The target is a cystatin domain-containing protein from Hyloidea.

Target sequence: MKLFVLFFTLITFCYCAVEEELIVPEVAHITGGWKALPLNSRKVINMVMLLQNTYNKNSNSLYWSKFTKVEEASVQVTNGISYRFTVIVEPTGCLKEEDFKNCKTPGFDDIPVEKCHYVLREMAPKFKPVIIGKACEQM

Starting minibinder sequence: DSDLEFFIALMEADAEPPPDLFASLLRRYIEAAREEGDDEEADETARQLKLYERFLERNGGDRRAAARDARRRYGQ

Co-folded model of the target and the binder:
Amino acid sequence: MKLFVLFFTLITFCYCAVEEELIVPEVAHITGGWKALPLNSRKVINMVMLLQNTYNKNSNSLYWSKFTKVEEASVQVTNGISYRFTVIVEPTGCLKEEDFKNCKTPGFDDIPVEKCHYVLREMAPKFKPVIIGKACEQM
Amino acid sequence: DSDLEFFIALMEADAEPPPDLFASLLRRYIEAAREEGDDEEADETARQLKLYERFLERNGGDRRAAARDARRRYGQ
Repeated sequence: MKLFVLFFTLITFCYCAVEEELIVPEVAHITGGWKALPLNSRKVINMVMLLQNTYNKNSNSLYWSKFTKVEEASVQVTNGISYRFTVIVEPTGCLKEEDFKNCKTPGFDDIPVEKCHYVLREMAPKFKPVIIGKACEQM
Repeated sequence: DSDLEFFIALMEADAEPPPDLFASLLRRYIEAAREEGDDEEADETARQLKLYERFLERNGGDRRAAARDARRRYGQ
């Protein structure tokens, strides 16, 4: 009984560690570097909006959060296209029943701002962006 | 011209060894965009592929030299 409980607990801890530390799979003989992207490009703006919508959709909060800053965007090309984003996530005082675009109410003082790191990948045949990594830290 | 800068960054981020797979990746991307009905994205990517092919030709098929050439001419 206790040995099996410890084993399950260790497996759970391993899964949690793996979830926080995601590695983008690459073709074995491809080692390209990451290159910085212009933050005001259409593609970066669209992908950041996708991430923001996904953050709010998956959040248990009753309130909207806004991505107020993109600190970094970079790309790596392999047998697909991988992207990294670092964003600042600020809570709002606007309920999700309200229109996101018109939300100007600041968040409550006890809700921290977060810095989130994302990895997205686009692969054939559809090239639909898939989030393959997310790690957020309180600021 | 932030979209051109974006594409030059893709050229610089291309790490595929021979054979050149980047052009085939872009062609598949164009096909996917057209299938989704996003002709604007497909047309823009098609223009970028032509630009890439011109820089390759200018640089004797050397992908790294093509990326450096594109960066130099764009003025960073």

All structures and outcomes are computed rather than measured, with each effect drawn from a comparison of predicted interfaces.

The first candidate carries Ser2Pro, in helix 1 of the binder, and predicted binding is essentially unchanged. Proline still lies against target Asn40 and Ser41 but cannot make the serine's hydrogen bond to the Asn40 backbone. A salt bridge appears between binder Glu44 and target Arg42. The starting design remains the incumbent, the best design so far.

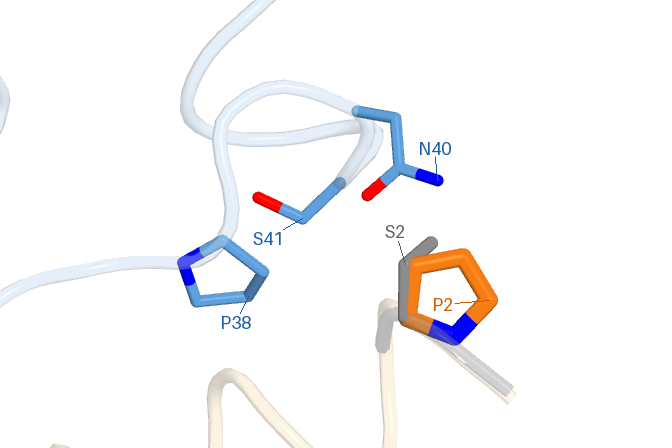
Ser2Pro beside target Pro38, Asn40 and Ser41, with the old side chain in gray, the new one in orange and target residues in blue. Throughout, dashed lines are the polar contacts of just the one model drawn; a bond that most other predictions lack is treated as absent in the text.

With Glu35Arg, in helix 2, predicted affinity decreases. The glutamate forms a salt bridge with target Lys126, so reversing its charge plausibly turns attraction into repulsion. The variant cannot be placed reliably on the target, which leaves its contacts uncertain, and Glu35 is kept.

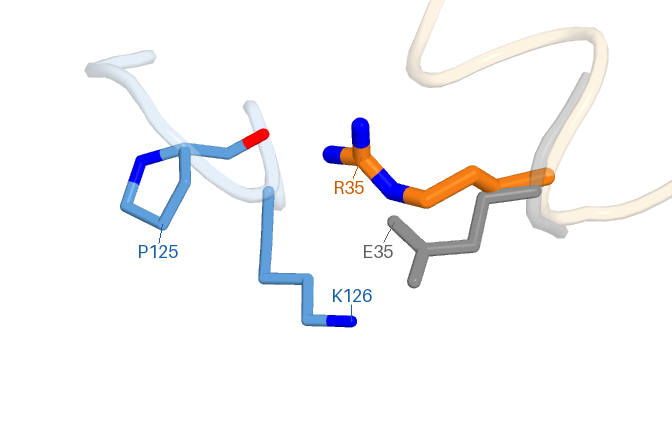
Glu35Arg near target Pro125 and Lys126, with the variant superimposed on the earlier design's pose.

Pro17Ser, in the loop after helix 1, greatly improves the modelled interface. The proline has no consistent contact with the target and the serine only grazes target Val77, so direct contact hardly explains the gain. Nearby, binder Ala13 now meets target Val77 and binder Glu16 reaches target Gly33, although binder Asp3 loses its salt bridge to target Arg42. Removing the rigid proline ring may let the end of helix 1 settle more favorably. This candidate becomes the incumbent.

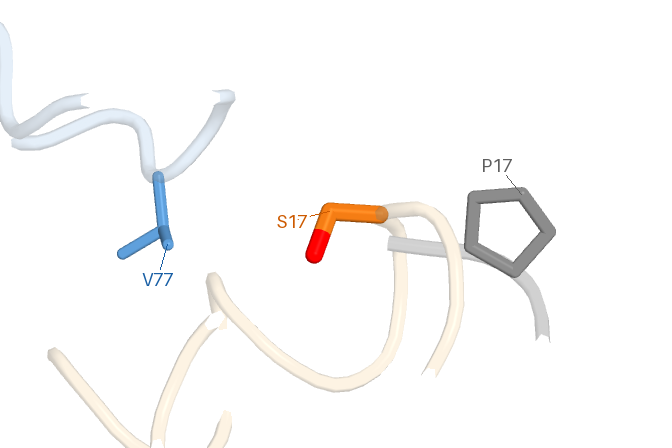
Pro17Ser and target Val77, with the old binder superimposed on the new pose.

In helix 1, Phe6Gln is predicted to destabilize the complex severely. The phenylalanine sits among target Leu37, Pro38, Ser41, Lys43, Val44 and Tyr83. Glutamine keeps much of this environment but loses Val44 and Tyr83, suggesting that a polar amide cannot stand in for the ring at this largely hydrophobic site. The substitution is discarded.

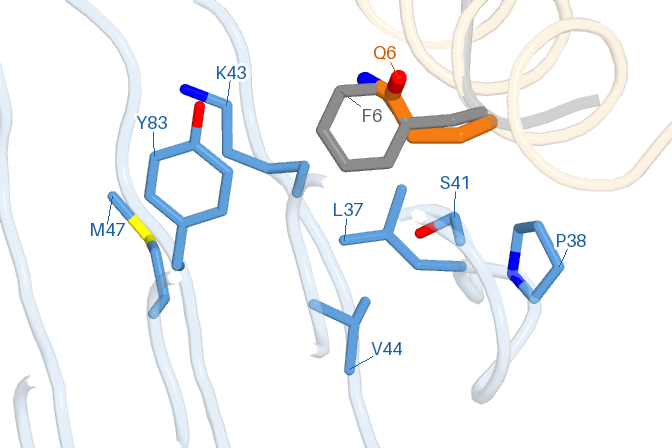
Phe6Gln among target Leu37, Pro38, Lys43, Val44, Met47 and Tyr83.

The next candidate introduces Ala32Ile into helix 2, and predicted binding is sharply reduced. Alanine rests against target Lys126, and isoleucine adds target Phe127, but binder Leu25 loses contact with target Ile81. The bulkier, branched side chain may shift the helix at the expense of packing further along it. Ala32 stays.

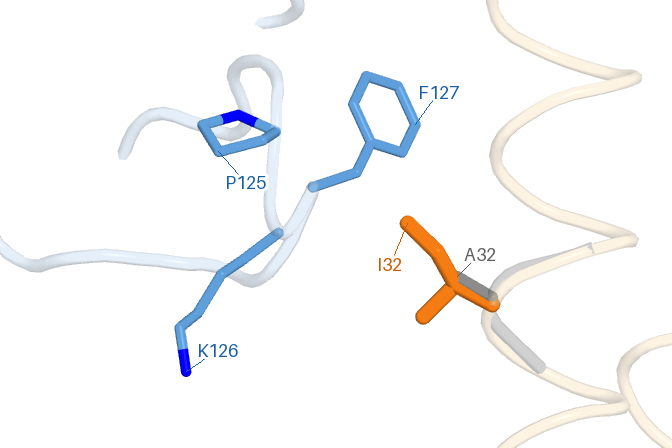
Ala32Ile beside target Pro125, Lys126 and Phe127, with the old binder superimposed on the new pose.

The modelled interface deteriorates with Phe22Tyr, also in helix 2. The ring exchanges its contact with target Val77 for one with Ile81, perhaps because the added hydroxyl fits poorly in the original position. Binder Asp3 regains its salt bridge to target Arg42, but binder Glu41 loses its own, and binder Tyr29 no longer hydrogen-bonds to target Lys43. The incumbent retains Phe22.

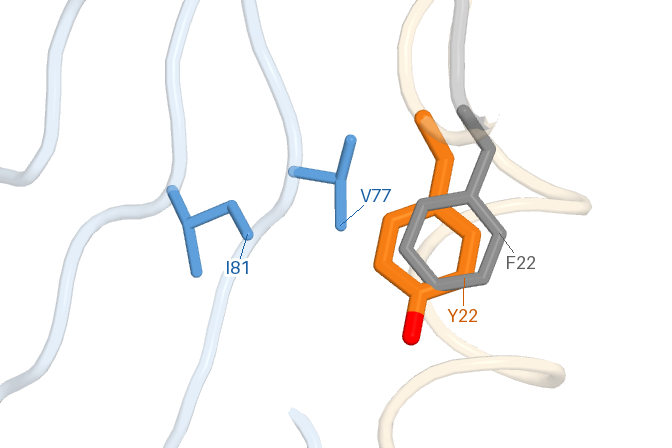
Phe22Tyr with target Val77 and Ile81.

Phe6Asp causes a large decrease in predicted affinity. No dependable bound arrangement emerges, so the aspartate's contacts are unknown. A short, charged side chain is probably ill suited to the space between target Leu37, Val44 and Tyr83 that the ring occupies, even with target Lys43 nearby. The candidate is set aside.

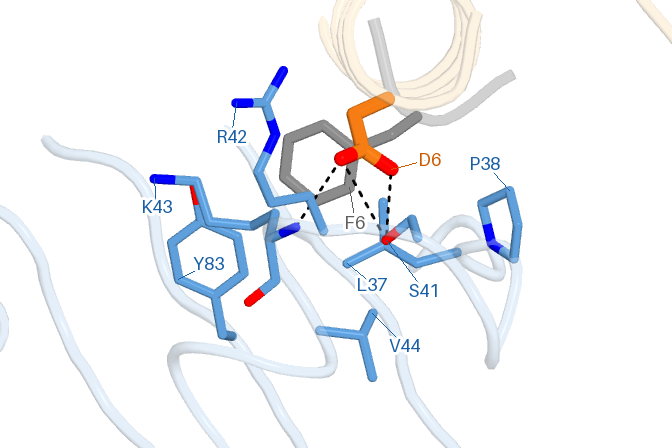
Phe6Asp with target Leu37, Pro38, Arg42, Lys43, Val44 and Tyr83.

Leu25Phe, in helix 2, is predicted to stabilize the complex. Leucine contacts target Gly80, Ile81 and Phe127, and phenylalanine preserves these while extending to target Glu122. Binder Leu10 also gains contact with target Ile81. The larger ring appears to fill this surface better and offers Phe127 an aromatic partner. The polar contacts of binder Asp3, Tyr29 and Glu41 change as they do with Phe22Tyr, so they are unlikely to decide either outcome. Phe25 joins Ser17 in the incumbent.

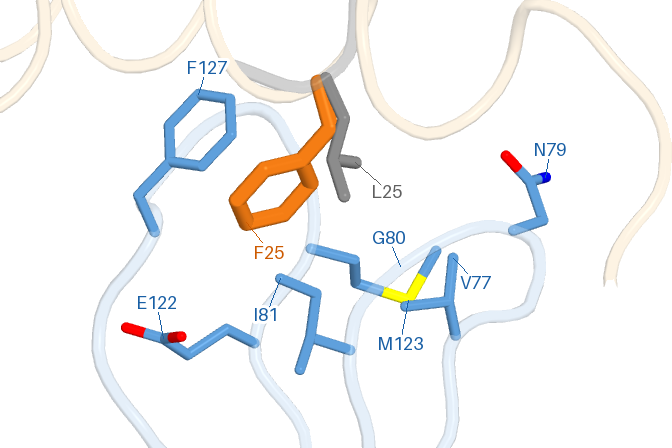
Leu25Phe among target Gly80, Ile81, Glu122, Met123 and Phe127.

On this new background, Ser2Pro leaves predicted affinity about where it was. The hydrogen bond to the backbone of target Asn40 again disappears while contact with Asn40 and Ser41 persists, which suggests that the bond contributes little on balance. Ser2 is retained.

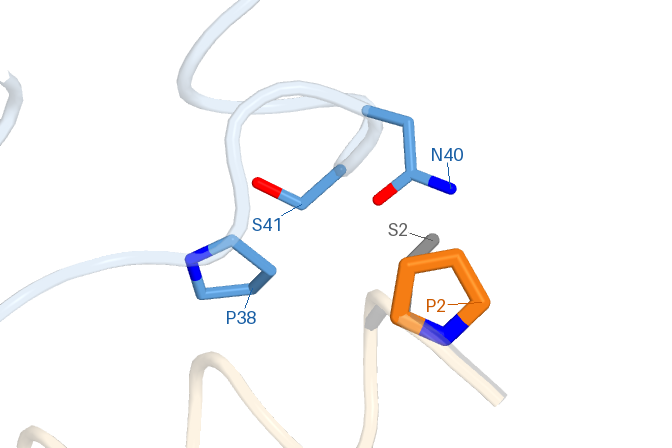
Ser2Pro next to target Pro38, Asn40 and Ser41.

Ala13Met, in helix 1, is expected to hurt binding considerably. Alanine fits against the target strand at Val75, Gln76 and Val77, and methionine additionally reaches target Gly33, Trp34 and Lys35. Salt bridges also form from binder Glu12 to target Lys35 and from binder Glu41 to target Lys43, while binder Glu16 leaves target Gly33. These mostly added contacts do not explain the decline, though the long side chain may crowd a closely fitting spot. The incumbent stands.

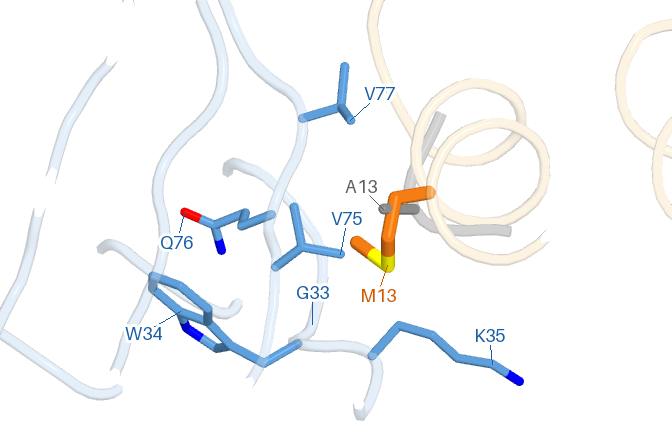
Ala13Met with target Gly33, Trp34, Lys35, Val75, Gln76 and Val77.

With Phe6Val, the modelled interface deteriorates markedly. Valine touches target Leu37, Pro38 and Lys43 but falls short of Ser41, Val44 and Tyr83. Along the same helix, binder Ser2 loses its hydrogen bond to target Asn40, and binder Ala13 parts from target Val75. Hydrophobicity alone thus seems insufficient without the size and reach of the ring, and Phe6 is kept.

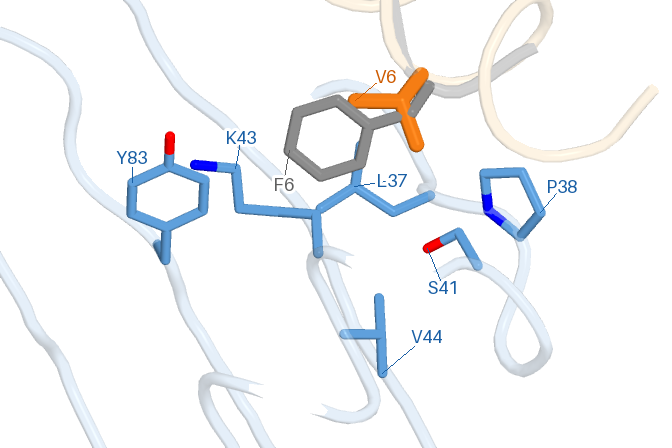
Phe6Val among target Leu37, Pro38, Ser41, Lys43, Val44 and Tyr83.

The substitution Tyr29Lys, in helix 2, increases predicted affinity. In the incumbent, tyrosine only rests against target Phe127. Lysine maintains that contact and adds a salt bridge to target Glu122, which apparently outweighs its proximity to the like-charged target Lys43. Packing also shifts elsewhere: binder Phe6, Asp14 and Phe25 gain target Met47, Val77 and Met123, respectively, while binder Glu16 and Ser17 lose target Gly33 and Val77. Lys29 is carried forward.

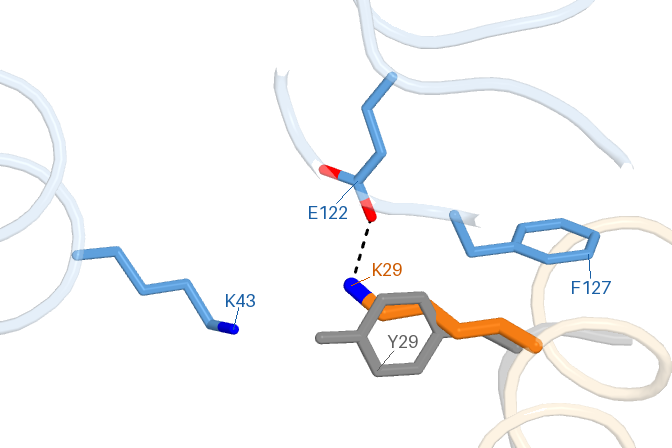
Tyr29Lys with target Lys43, Glu122 and Phe127.

Phe25Lys reduces predicted binding. The ring lies across target Gly80, Ile81, Glu122, Met123 and Phe127, whereas lysine turns to target Asn79 and hydrogen-bonds to the backbone of target Thr78. That bond probably cannot repay the loss of nonpolar packing on Ile81 and Phe127, which both leucine and phenylalanine supply. Phe25 remains.

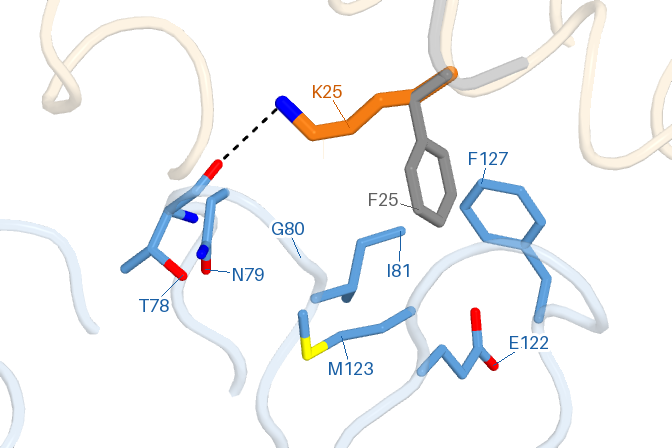
Phe25Lys among target Thr78, Asn79, Gly80, Ile81, Glu122, Met123 and Phe127.

In helix 3, Glu57Arg has no appreciable effect on predicted affinity. Neither side chain makes lasting contact with the target, which may be why the charge reversal is tolerated. Binder Glu16 regains target Gly33 without evident benefit, and the substitution is not adopted.

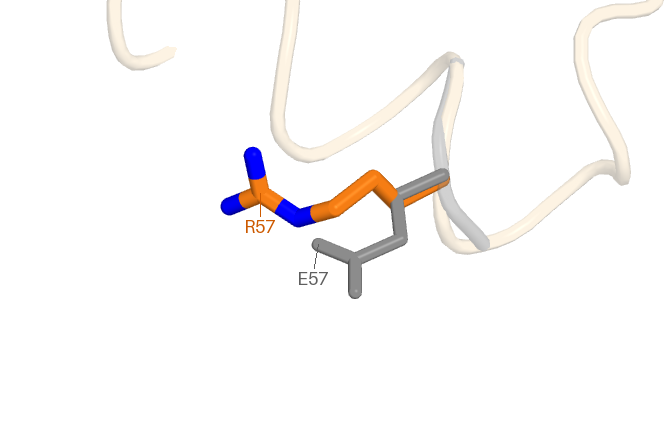
Glu57Arg, with no target residue near enough to be drawn.

Applied to the incumbent that now carries Lys29, Ser2Pro is expected neither to help nor to hurt. Proline again keeps the packing against target Asn40 and Ser41 and forfeits the hydrogen bond to the Asn40 backbone. The serine stays.

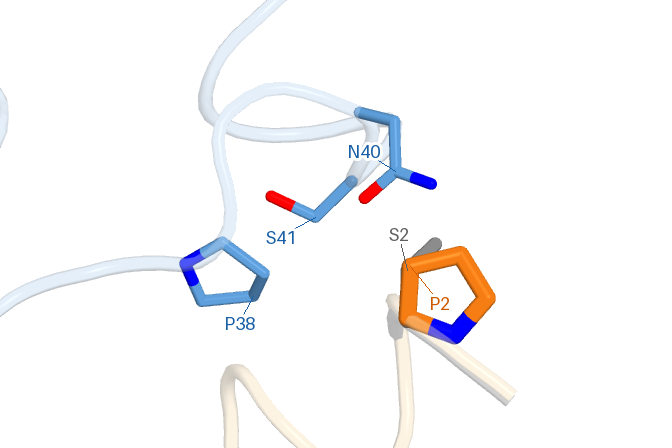
Ser2Pro alongside target Pro38, Asn40 and Ser41.

With Glu5Asp, in helix 1, predicted binding is practically unchanged. Both acidic side chains lie against target Pro38, so the extra length of glutamate seems unnecessary. Binder Ser17 gains a hydrogen bond to the backbone of target Val77, while binder Glu16 loses a salt bridge with target Lys35, and these changes may offset each other. The incumbent keeps Glu5.

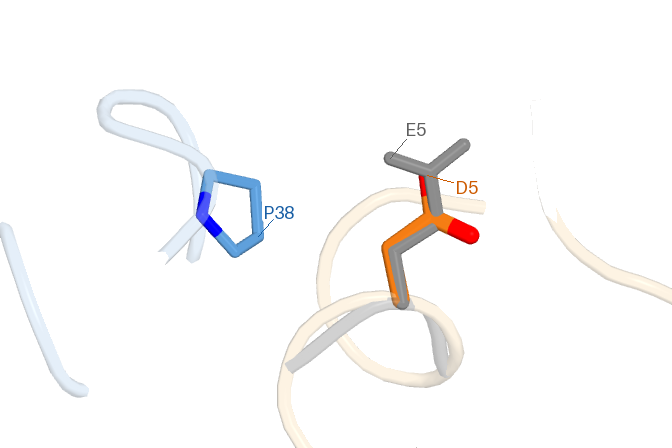
Glu5Asp beside target Pro38.

The best design overall combines Pro17Ser, Leu25Phe and Tyr29Lys. Its interface is modelled with confidence, and its predicted binding is far better than that of the starting design.

Final sequence: DSDLEFFIALMEADAESPPDLFASFLRRKIEAAREEGDDEEADETARQLKLYERFLERNGGDRRAAARDARRRYGQ

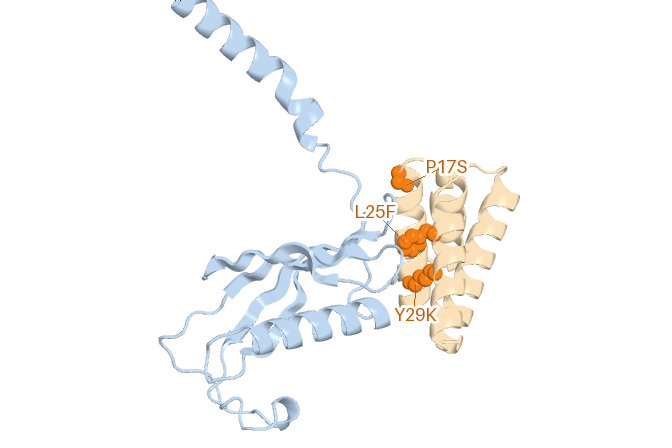
The whole final complex, with the target in pale blue, the binder in pale orange and the substituted side chains Ser17, Phe25 and Lys29 as orange spheres.

For this target, the predictions favor a binder anchored by aromatic side chains on helices 1 and 2. Position 6 calls for a large hydrophobic ring that reaches target Val44 and Tyr83, and glutamine, aspartate and valine all fare much worse. At position 25, phenylalanine is preferred to leucine or lysine against target Ile81 and Phe127, and at position 22 it is preferred to tyrosine against target Val77. Around these anchors, complementary charges are favored, with binder Lys29 facing target Glu122, and glutamate rather than arginine at position 35 near target Lys126. Serine is strongly favored over proline at loop position 17, possibly for its effect on the backbone.

The predictions argue against enlarging binder Ala13 to methionine or Ala32 to isoleucine, since both are costly despite touching more of the target. Positions 2, 5 and 57 tolerate the substitutions tried but offer no predicted gain from them.